# A nanobody against a HicB-like antitoxin domain

A strand-borne tyrosine stood out in this site, between a loop carrying a lysine and an aspartate and a helical face rich in leucine. The target was a bacterial protein containing a HicB-like antitoxin domain, and the binder was a nanobody (VHH). All structures were computed, and each effect reflects a structure prediction model's score for the interface, not a measurement.

Target sequence: MAKQRKLHVLEYELAVKVNKDPSGGFVAKSLVWKDCYAQGDTIDEVTNEIASVAASLIELYKEEGLTIPLKEKKTSKAIFRIPVYTS

Starting nanobody: QLQLVETGGGLVKPGGSLRLSCVVSGFNIRLFGFAWVRQAPGKELEWVSSIIGVTGSTYYEDSVKGRFTISTDNAKNTLYLQMSSLKPEDTAVYYCARAGYPRSLEGADHWGQGTQVTVSS

Co-folded model of the target and the binder:
């Protein structure tokens, strides 16, 4: 019935659950971020919409100085980080 | 403290209109999702409509689409439900709630006390 998916939104992973709505269409919701949900007519629409909602929420939380309740993307700490120098 | 207070309920004839207000205090409504939920006499709670504060995206239960409009006024930190073409079936106590999922009350954690809407001849 429900399908779980991982989306990449900015520097975060967004784990979502997509359910078929009994009245038609689909509902997507974050597994951990209860204010992060979307509804749409197709799986593609609802997937795009919840990614957009998440991106907007992430930016707002950063503006407000609040903790984002998502895991950052799995970038190994062994991944090289190249410093950016400015004059 | 987050507090939700509904107003605007009343008695209205079929076909009429009514606007419910939900004044939110303690938090910025842009940070959260909100829902209107209703309970008709002898019935379970029923999700009506939701809005995502940060994007303004709106969602509606099928029976109210085209008749009800959910909205916010960020300056007043207030959530609205504009109801038109009202039917006797819309008679219920209407609650506003934080973080209601569409077609589910999962994740709702703060509720108002409700306002009665009665649609009768």
């Amino acid at each position: 019935m429900a399908k779980q998916r991982k989306l990449h939104v900015l520097e975060y992973e967004l784990a979502v659950k997509v359910n078929k709505d009994p009245s038609g269409g689909f509902v997507a919701k974050s597994l951990v971020w209860k204010d992060c949900y979307a509804q749409g007519d197709t799986i593609d629409e609802v997937t795009n919409e919840i990614a957009s909602v998440a991106a907007s929420l992430i930016e707002l939380y950063k503006e407000e100085g609040l903790t984002i309740p998502l895991k950052e993307k799995k970038t190994s700490k062994a991944i090289f980080r190249i410093p950016v120098y400015t004059s | 403290q987050l507090q939700l207070v509904e107003t605007g309920g009343g008695l209205v004839k079929p076909g009429g209109s009514l606007r419910l207000s939900c004044v939110v205090s303690g938090f910025n409504i842009r940070l959260f999702g909100f829902a209107w939920v209703r309970q008709a006499p002898g019935k379970e709670l029923e999700w009506v409509s939701s809005i995502i504060g940060v994007t303004g995206s709106t969602y509606y239960e099928d029976s109210v689409k085209g008749r009800f409009t959910i909205s916010t006024d960020n300056a007043k930190n207030t959530l609205y439900l504009q109801m038109s073409s009202l039917k006797p079936e819309d008679t219920a106590v209407y609650y506003c709630a934080r973080a209601g999922y569409p077609r589910s009350l999962e994740g709702a954690d703060h509720w108002g006390q409700g306002t009665q809407v009665t649609v009768s001849s």

Numbering runs sequentially along each chain and follows no antibody scheme. Each step edited the parent, meaning the best design up to that point.

## CDR3 and CDR2 across the loop, strand and helix

The first step, A99T in CDR3, ranked about level with the starting design and was not kept. The alanine had only grazed target K34 and D35, and the threonine grazed D35 and Y37. Neither side chain engaged the target firmly, which may be why the extra methyl and hydroxyl mattered little.

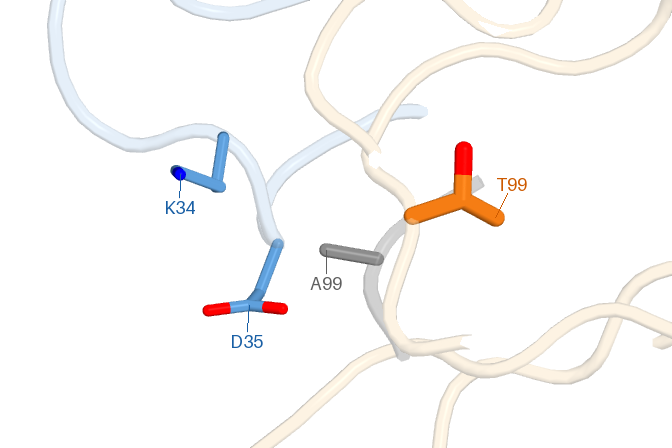
A99T near target K34 and D35, with the old side chain in gray, the new one in orange and target residues in blue. The close-ups each come from a single predicted structure, whose polar contacts are dashed; the description keeps to bonds found in a majority of the models.

V54A in CDR2 was neither favored nor disfavored by the calculation, so the valine stayed. It had rested against S56, L57 and L60 of the target helix, whereas alanine reached only L57. Binder P102 gained packing on target Q39, possibly offsetting the smaller footprint on the helix.

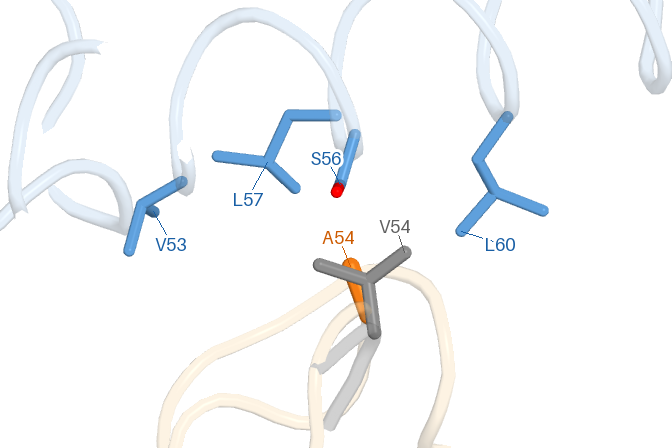
V54A beside target V53, S56, L57 and L60.

With G100P in CDR3, the nanobody was predicted to bind more tightly, and this design became the parent. The glycine backbone had formed a hydrogen bond with target Y37, while proline lay against K34 and D35 instead. Its ring adds nonpolar surface and restricts the backbone, which may have steadied CDR3.

The change also spread. Binder N28 gained a hydrogen bond to target E64, binder L31 traded target L66 for E64, and binder I52 left target Y37 and V53. The benefit therefore may not have been purely local.

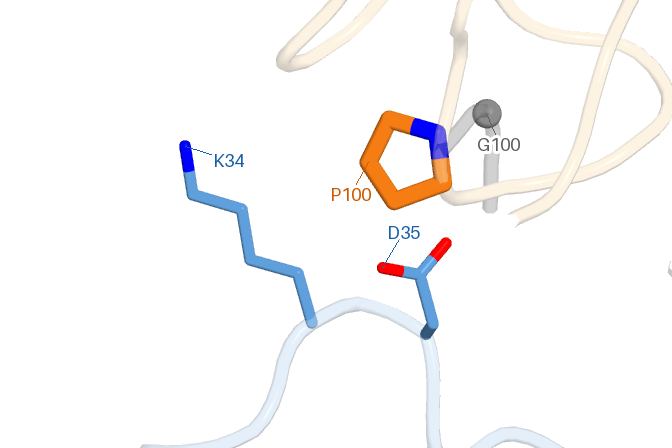
G100P beside target K34 and D35.

I52Q in CDR2 ranked higher and was carried forward. The isoleucine had no stable contact in the parent, but glutamine formed hydrogen bonds to the backbone of target D35 and Y37. An amide can both donate and accept, so it probably suited the exposed peptide groups where the loop entered the strand. Binder L31 also regained target L66, while binder V54 lost target L60.

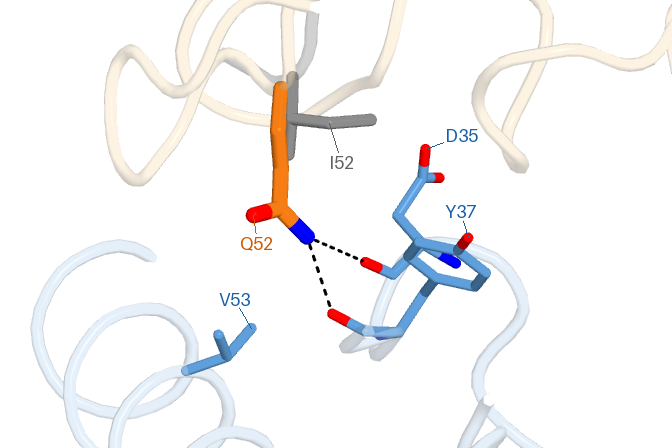
I52Q with target D35, Y37 and V53.

Y101G in CDR3 left predicted binding about the same, and the parent was retained. The tyrosine had lain against target K29, K34 and Y37, while glycine merely brushed K34 and Y37. Despite its broad contact, the ring apparently brought little net benefit over having no side chain.

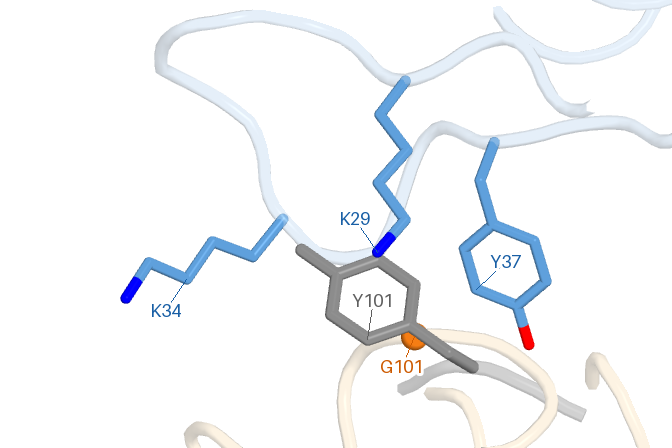
Y101G near target K29, K34 and Y37.

The calculation disfavored P100Q in CDR3. Glutamine kept the packing on target K34 but lost that on D35. Since proline outranked both glycine and glutamine here, its rigidity or its fit against D35 seemed more useful than side-chain length.

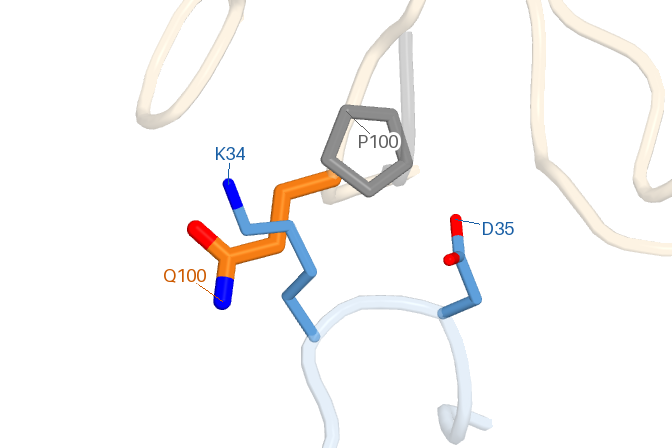
P100Q with target K34 and D35.

Q52V in CDR2 ranked far lower than the parent. Glutamine had bonded to the backbone of target D35 and Y37, whereas the valine design could not be placed reliably on the target, leaving no new contacts to interpret. Valine has no polar side-chain group, so loss of those bonds was a plausible cause.

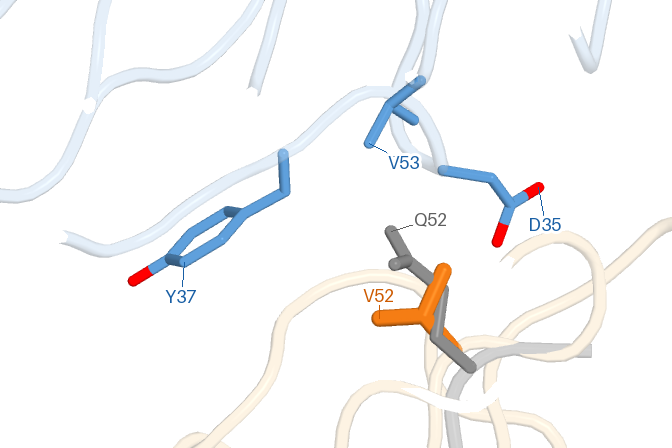
Q52V shown with target D35, Y37 and V53.

Y101L in CDR3 was inferior by the score. Leucine still touched target K34 but gave up K29 and Y37. In addition, binder P100 lost target D35, and binder E106 lost its salt bridge to target K29. Because glycine had been tolerated here, the missing ring alone was an unlikely explanation, and the branched leucine may instead have displaced its neighbors.

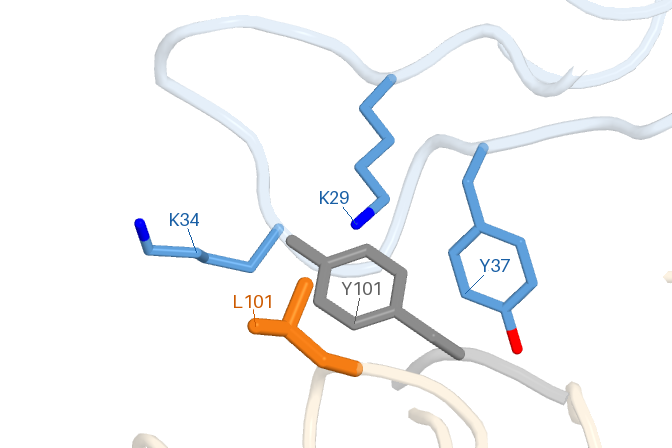
Y101L beside target K29, K34 and Y37.

The design carrying E106W in CDR3 was predicted to bind more weakly. Glutamate had paired with the positive charge of target K29, while tryptophan found no lasting partner. The edit appeared to give up a useful salt bridge without any packing in return.

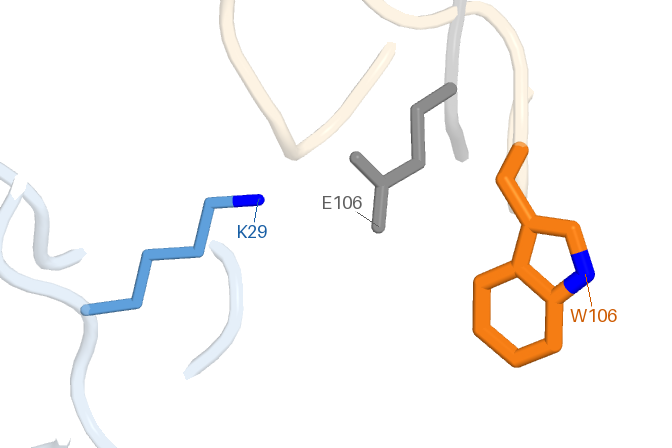
E106W near target K29.

Q52W in CDR2 was strongly disfavored by the calculation. Tryptophan lay against target D35 and Y37, the same residues glutamine had reached, but made none of the hydrogen bonds to their backbone. Covering this patch was evidently a poor substitute for pairing with its polar groups.

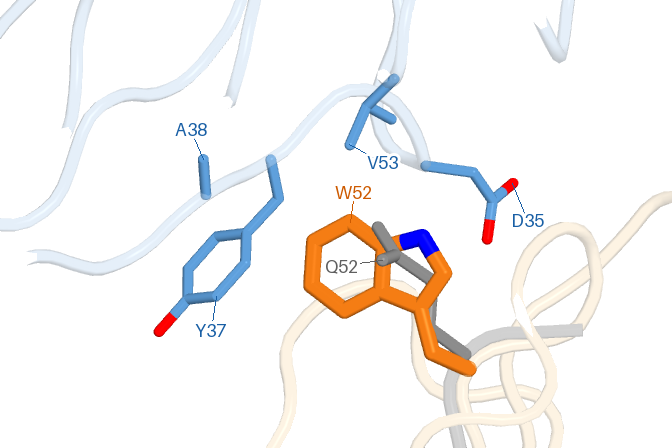
Q52W with target D35, Y37, A38 and V53.

## CDR1 and CDR2 along the helix and the aspartate

R30G in CDR1 ranked far below the parent. The arginine had leaned on target L60, presumably through the nonpolar part of its long side chain. With glycine, the model found no dependable arrangement of the complex. Lost packing or a more flexible CDR1 could have been responsible, and this step could not separate the two.

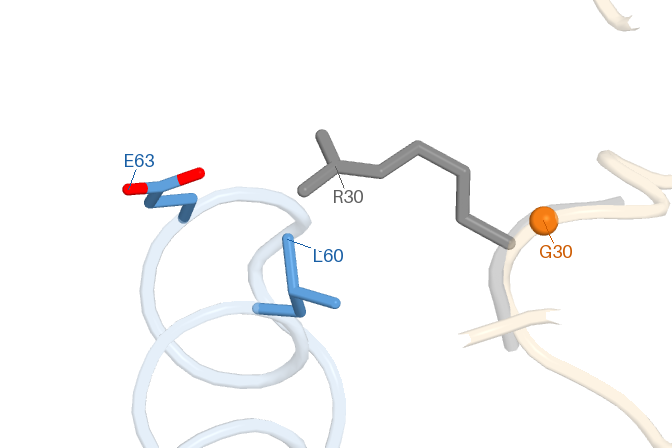
R30G shown with target L60 and E63.

F32R in CDR1 came out about even with the parent and was not adopted. Arginine preserved the phenylalanine's packing on target D35 and added a salt bridge to it. The backbone of binder L31 gained a hydrogen bond to target Y61, and binder V54 recovered target L60, but binder E106 lost its bridge to target K29. These gains and the loss may have cancelled.

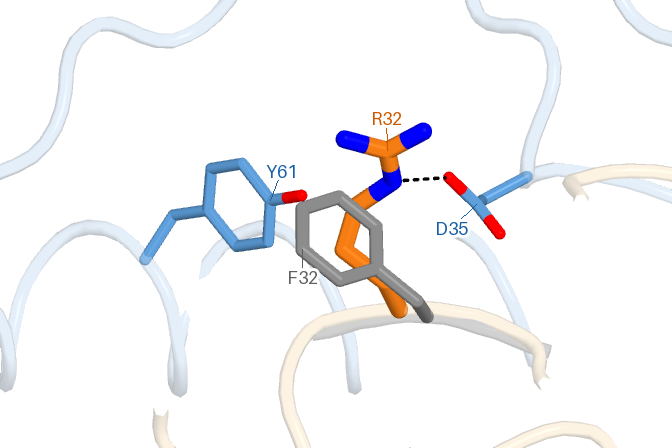
F32R beside target D35 and Y61.

After N28Y in CDR1, the nanobody was predicted to bind much more weakly. Asparagine had formed a hydrogen bond with target E64, whereas tyrosine only rested against it. A small polar donor probably suited that carboxylate better than a bulky ring whose hydroxyl did not restore the bond.

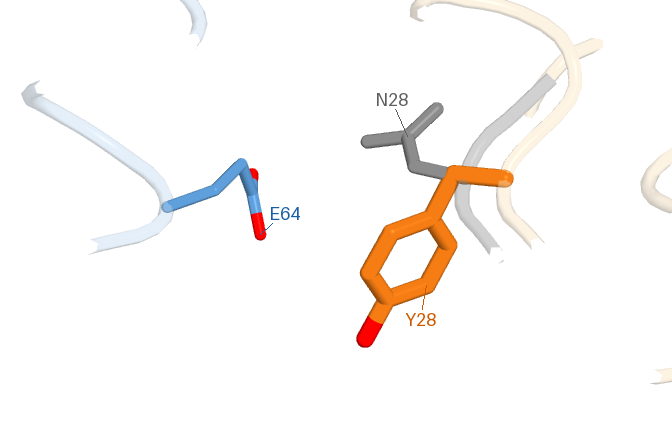
N28Y next to target E64.

Q52L in CDR2 was far inferior by the score. Leucine packed against target D35, Y37 and V53 but could not supply glutamine's hydrogen bonds. Binder V54 and T55 gained packing on target L60 and V53, respectively, while the links from binder N28, P100 and E106 to target E64, D35 and K29 were lost. Leucine is close to glutamine in size, which strengthened the inference that position 52 needed the amide itself.

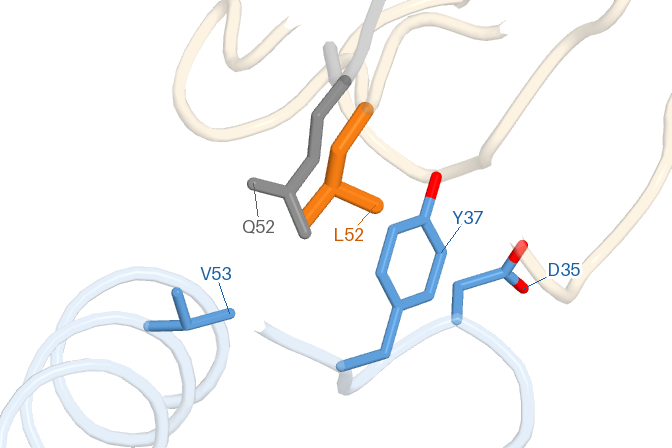
Q52L with target D35, Y37 and V53.

The calculation favored G33L in CDR1, and it joined G100P/I52Q in the parent. Leucine kept the hydrogen bond that the glycine backbone had made to target D35 and added side-chain packing on the same residue. It may have filled spare room and sheltered that bond from water. Binder Y101 lost its contact with target K34, apparently at an affordable cost.

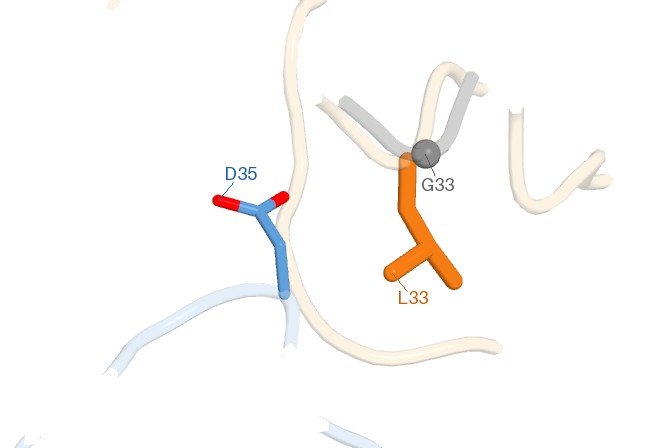
G33L beside target D35.

## The helical face and the loop lysine

V54A in CDR2, now made on the G33L/I52Q/G100P parent, ranked lower. Valine had touched target S56 and L57, and alanine kept only L57. Binder T55 gained target V53, but binder Q52 lost its hydrogen bond to the backbone of target Y37. The same edit had been neutral before Q52 was present, suggesting that valine now helped hold the glutamine in position. An edit tolerated in one parent was thus not safe in another.

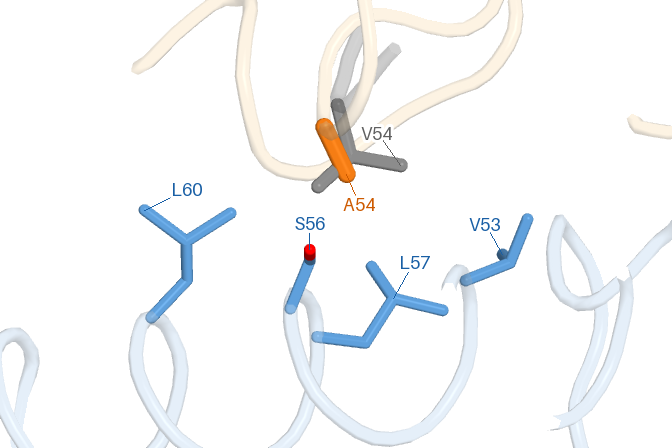
V54A with target V53, S56, L57 and L60.

G107D in CDR3 made no appreciable difference to the ranking, and the glycine was kept. It had only skimmed target K34, while aspartate packed against the lysine and formed a salt bridge. The contacts did not explain the lack of gain, although exposed ion pairs often do little more than repay the cost of displacing water.

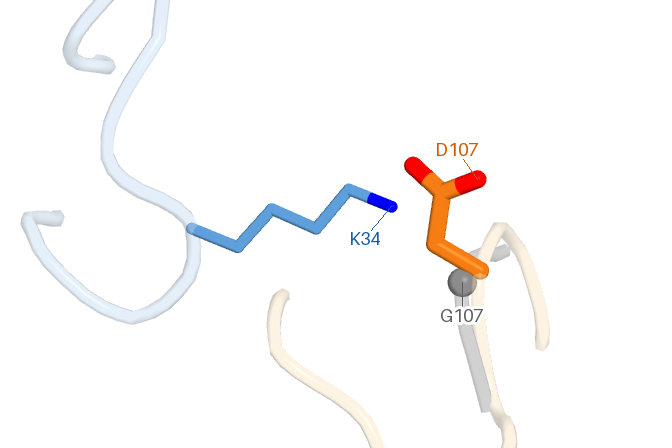
G107D near target K34.

## The whole interface

The best design was G33L/I52Q/G100P. It ranked far higher than the starting nanobody, and its interface was predicted with confidence.

Final nanobody: QLQLVETGGGLVKPGGSLRLSCVVSGFNIRLFLFAWVRQAPGKELEWVSSIQGVTGSTYYEDSVKGRFTISTDNAKNTLYLQMSSLKPEDTAVYYCARAPYPRSLEGADHWGQGTQVTVSS

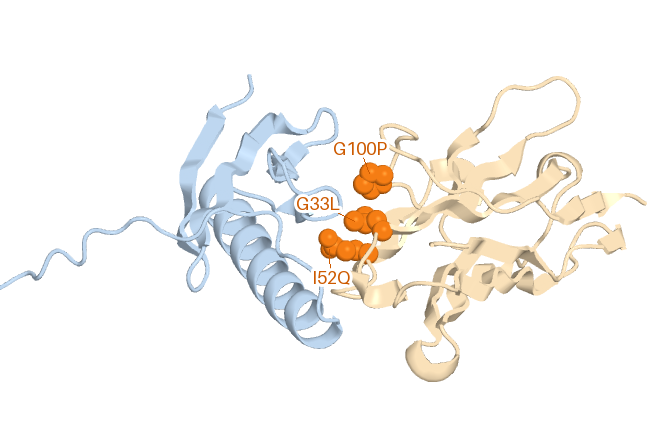
The final complex, with the target in pale blue, the binder in pale orange and the side chains that differ from the start as orange spheres.

The predictions favored a binder gathered around target D35 and Y37. They called for glutamine at binder position 52 to pair with the target backbone, proline at 100 to rest on K34 and D35, and leucine at 33 to add packing while preserving a backbone hydrogen bond. In the final model, binder F32 and a salt bridge from R98 also met D35, while binder Y59 and P102 lay against Y37.

Along the target helix, the preferred binder residues were a small hydrogen-bonding N28 facing E64, a long R30 on L60, and a branched V54 against S56 and L57. Binder L31 covered target L60, Y61 and L66, though it was never edited. Opposite target K29, the calculation preferred acidic E106 to tryptophan.

The predictions disfavored hydrophobic replacements for the binder's polar contacts at 28, 52 and 106, as well as glycine at 30, glutamine at 100, leucine at 101 and, in the final background, alanine at 54. New salt bridges from positions 32 and 107 brought no clear gain. Overall, they favored added packing that left the hydrogen bonds to the target backbone and to E64 intact.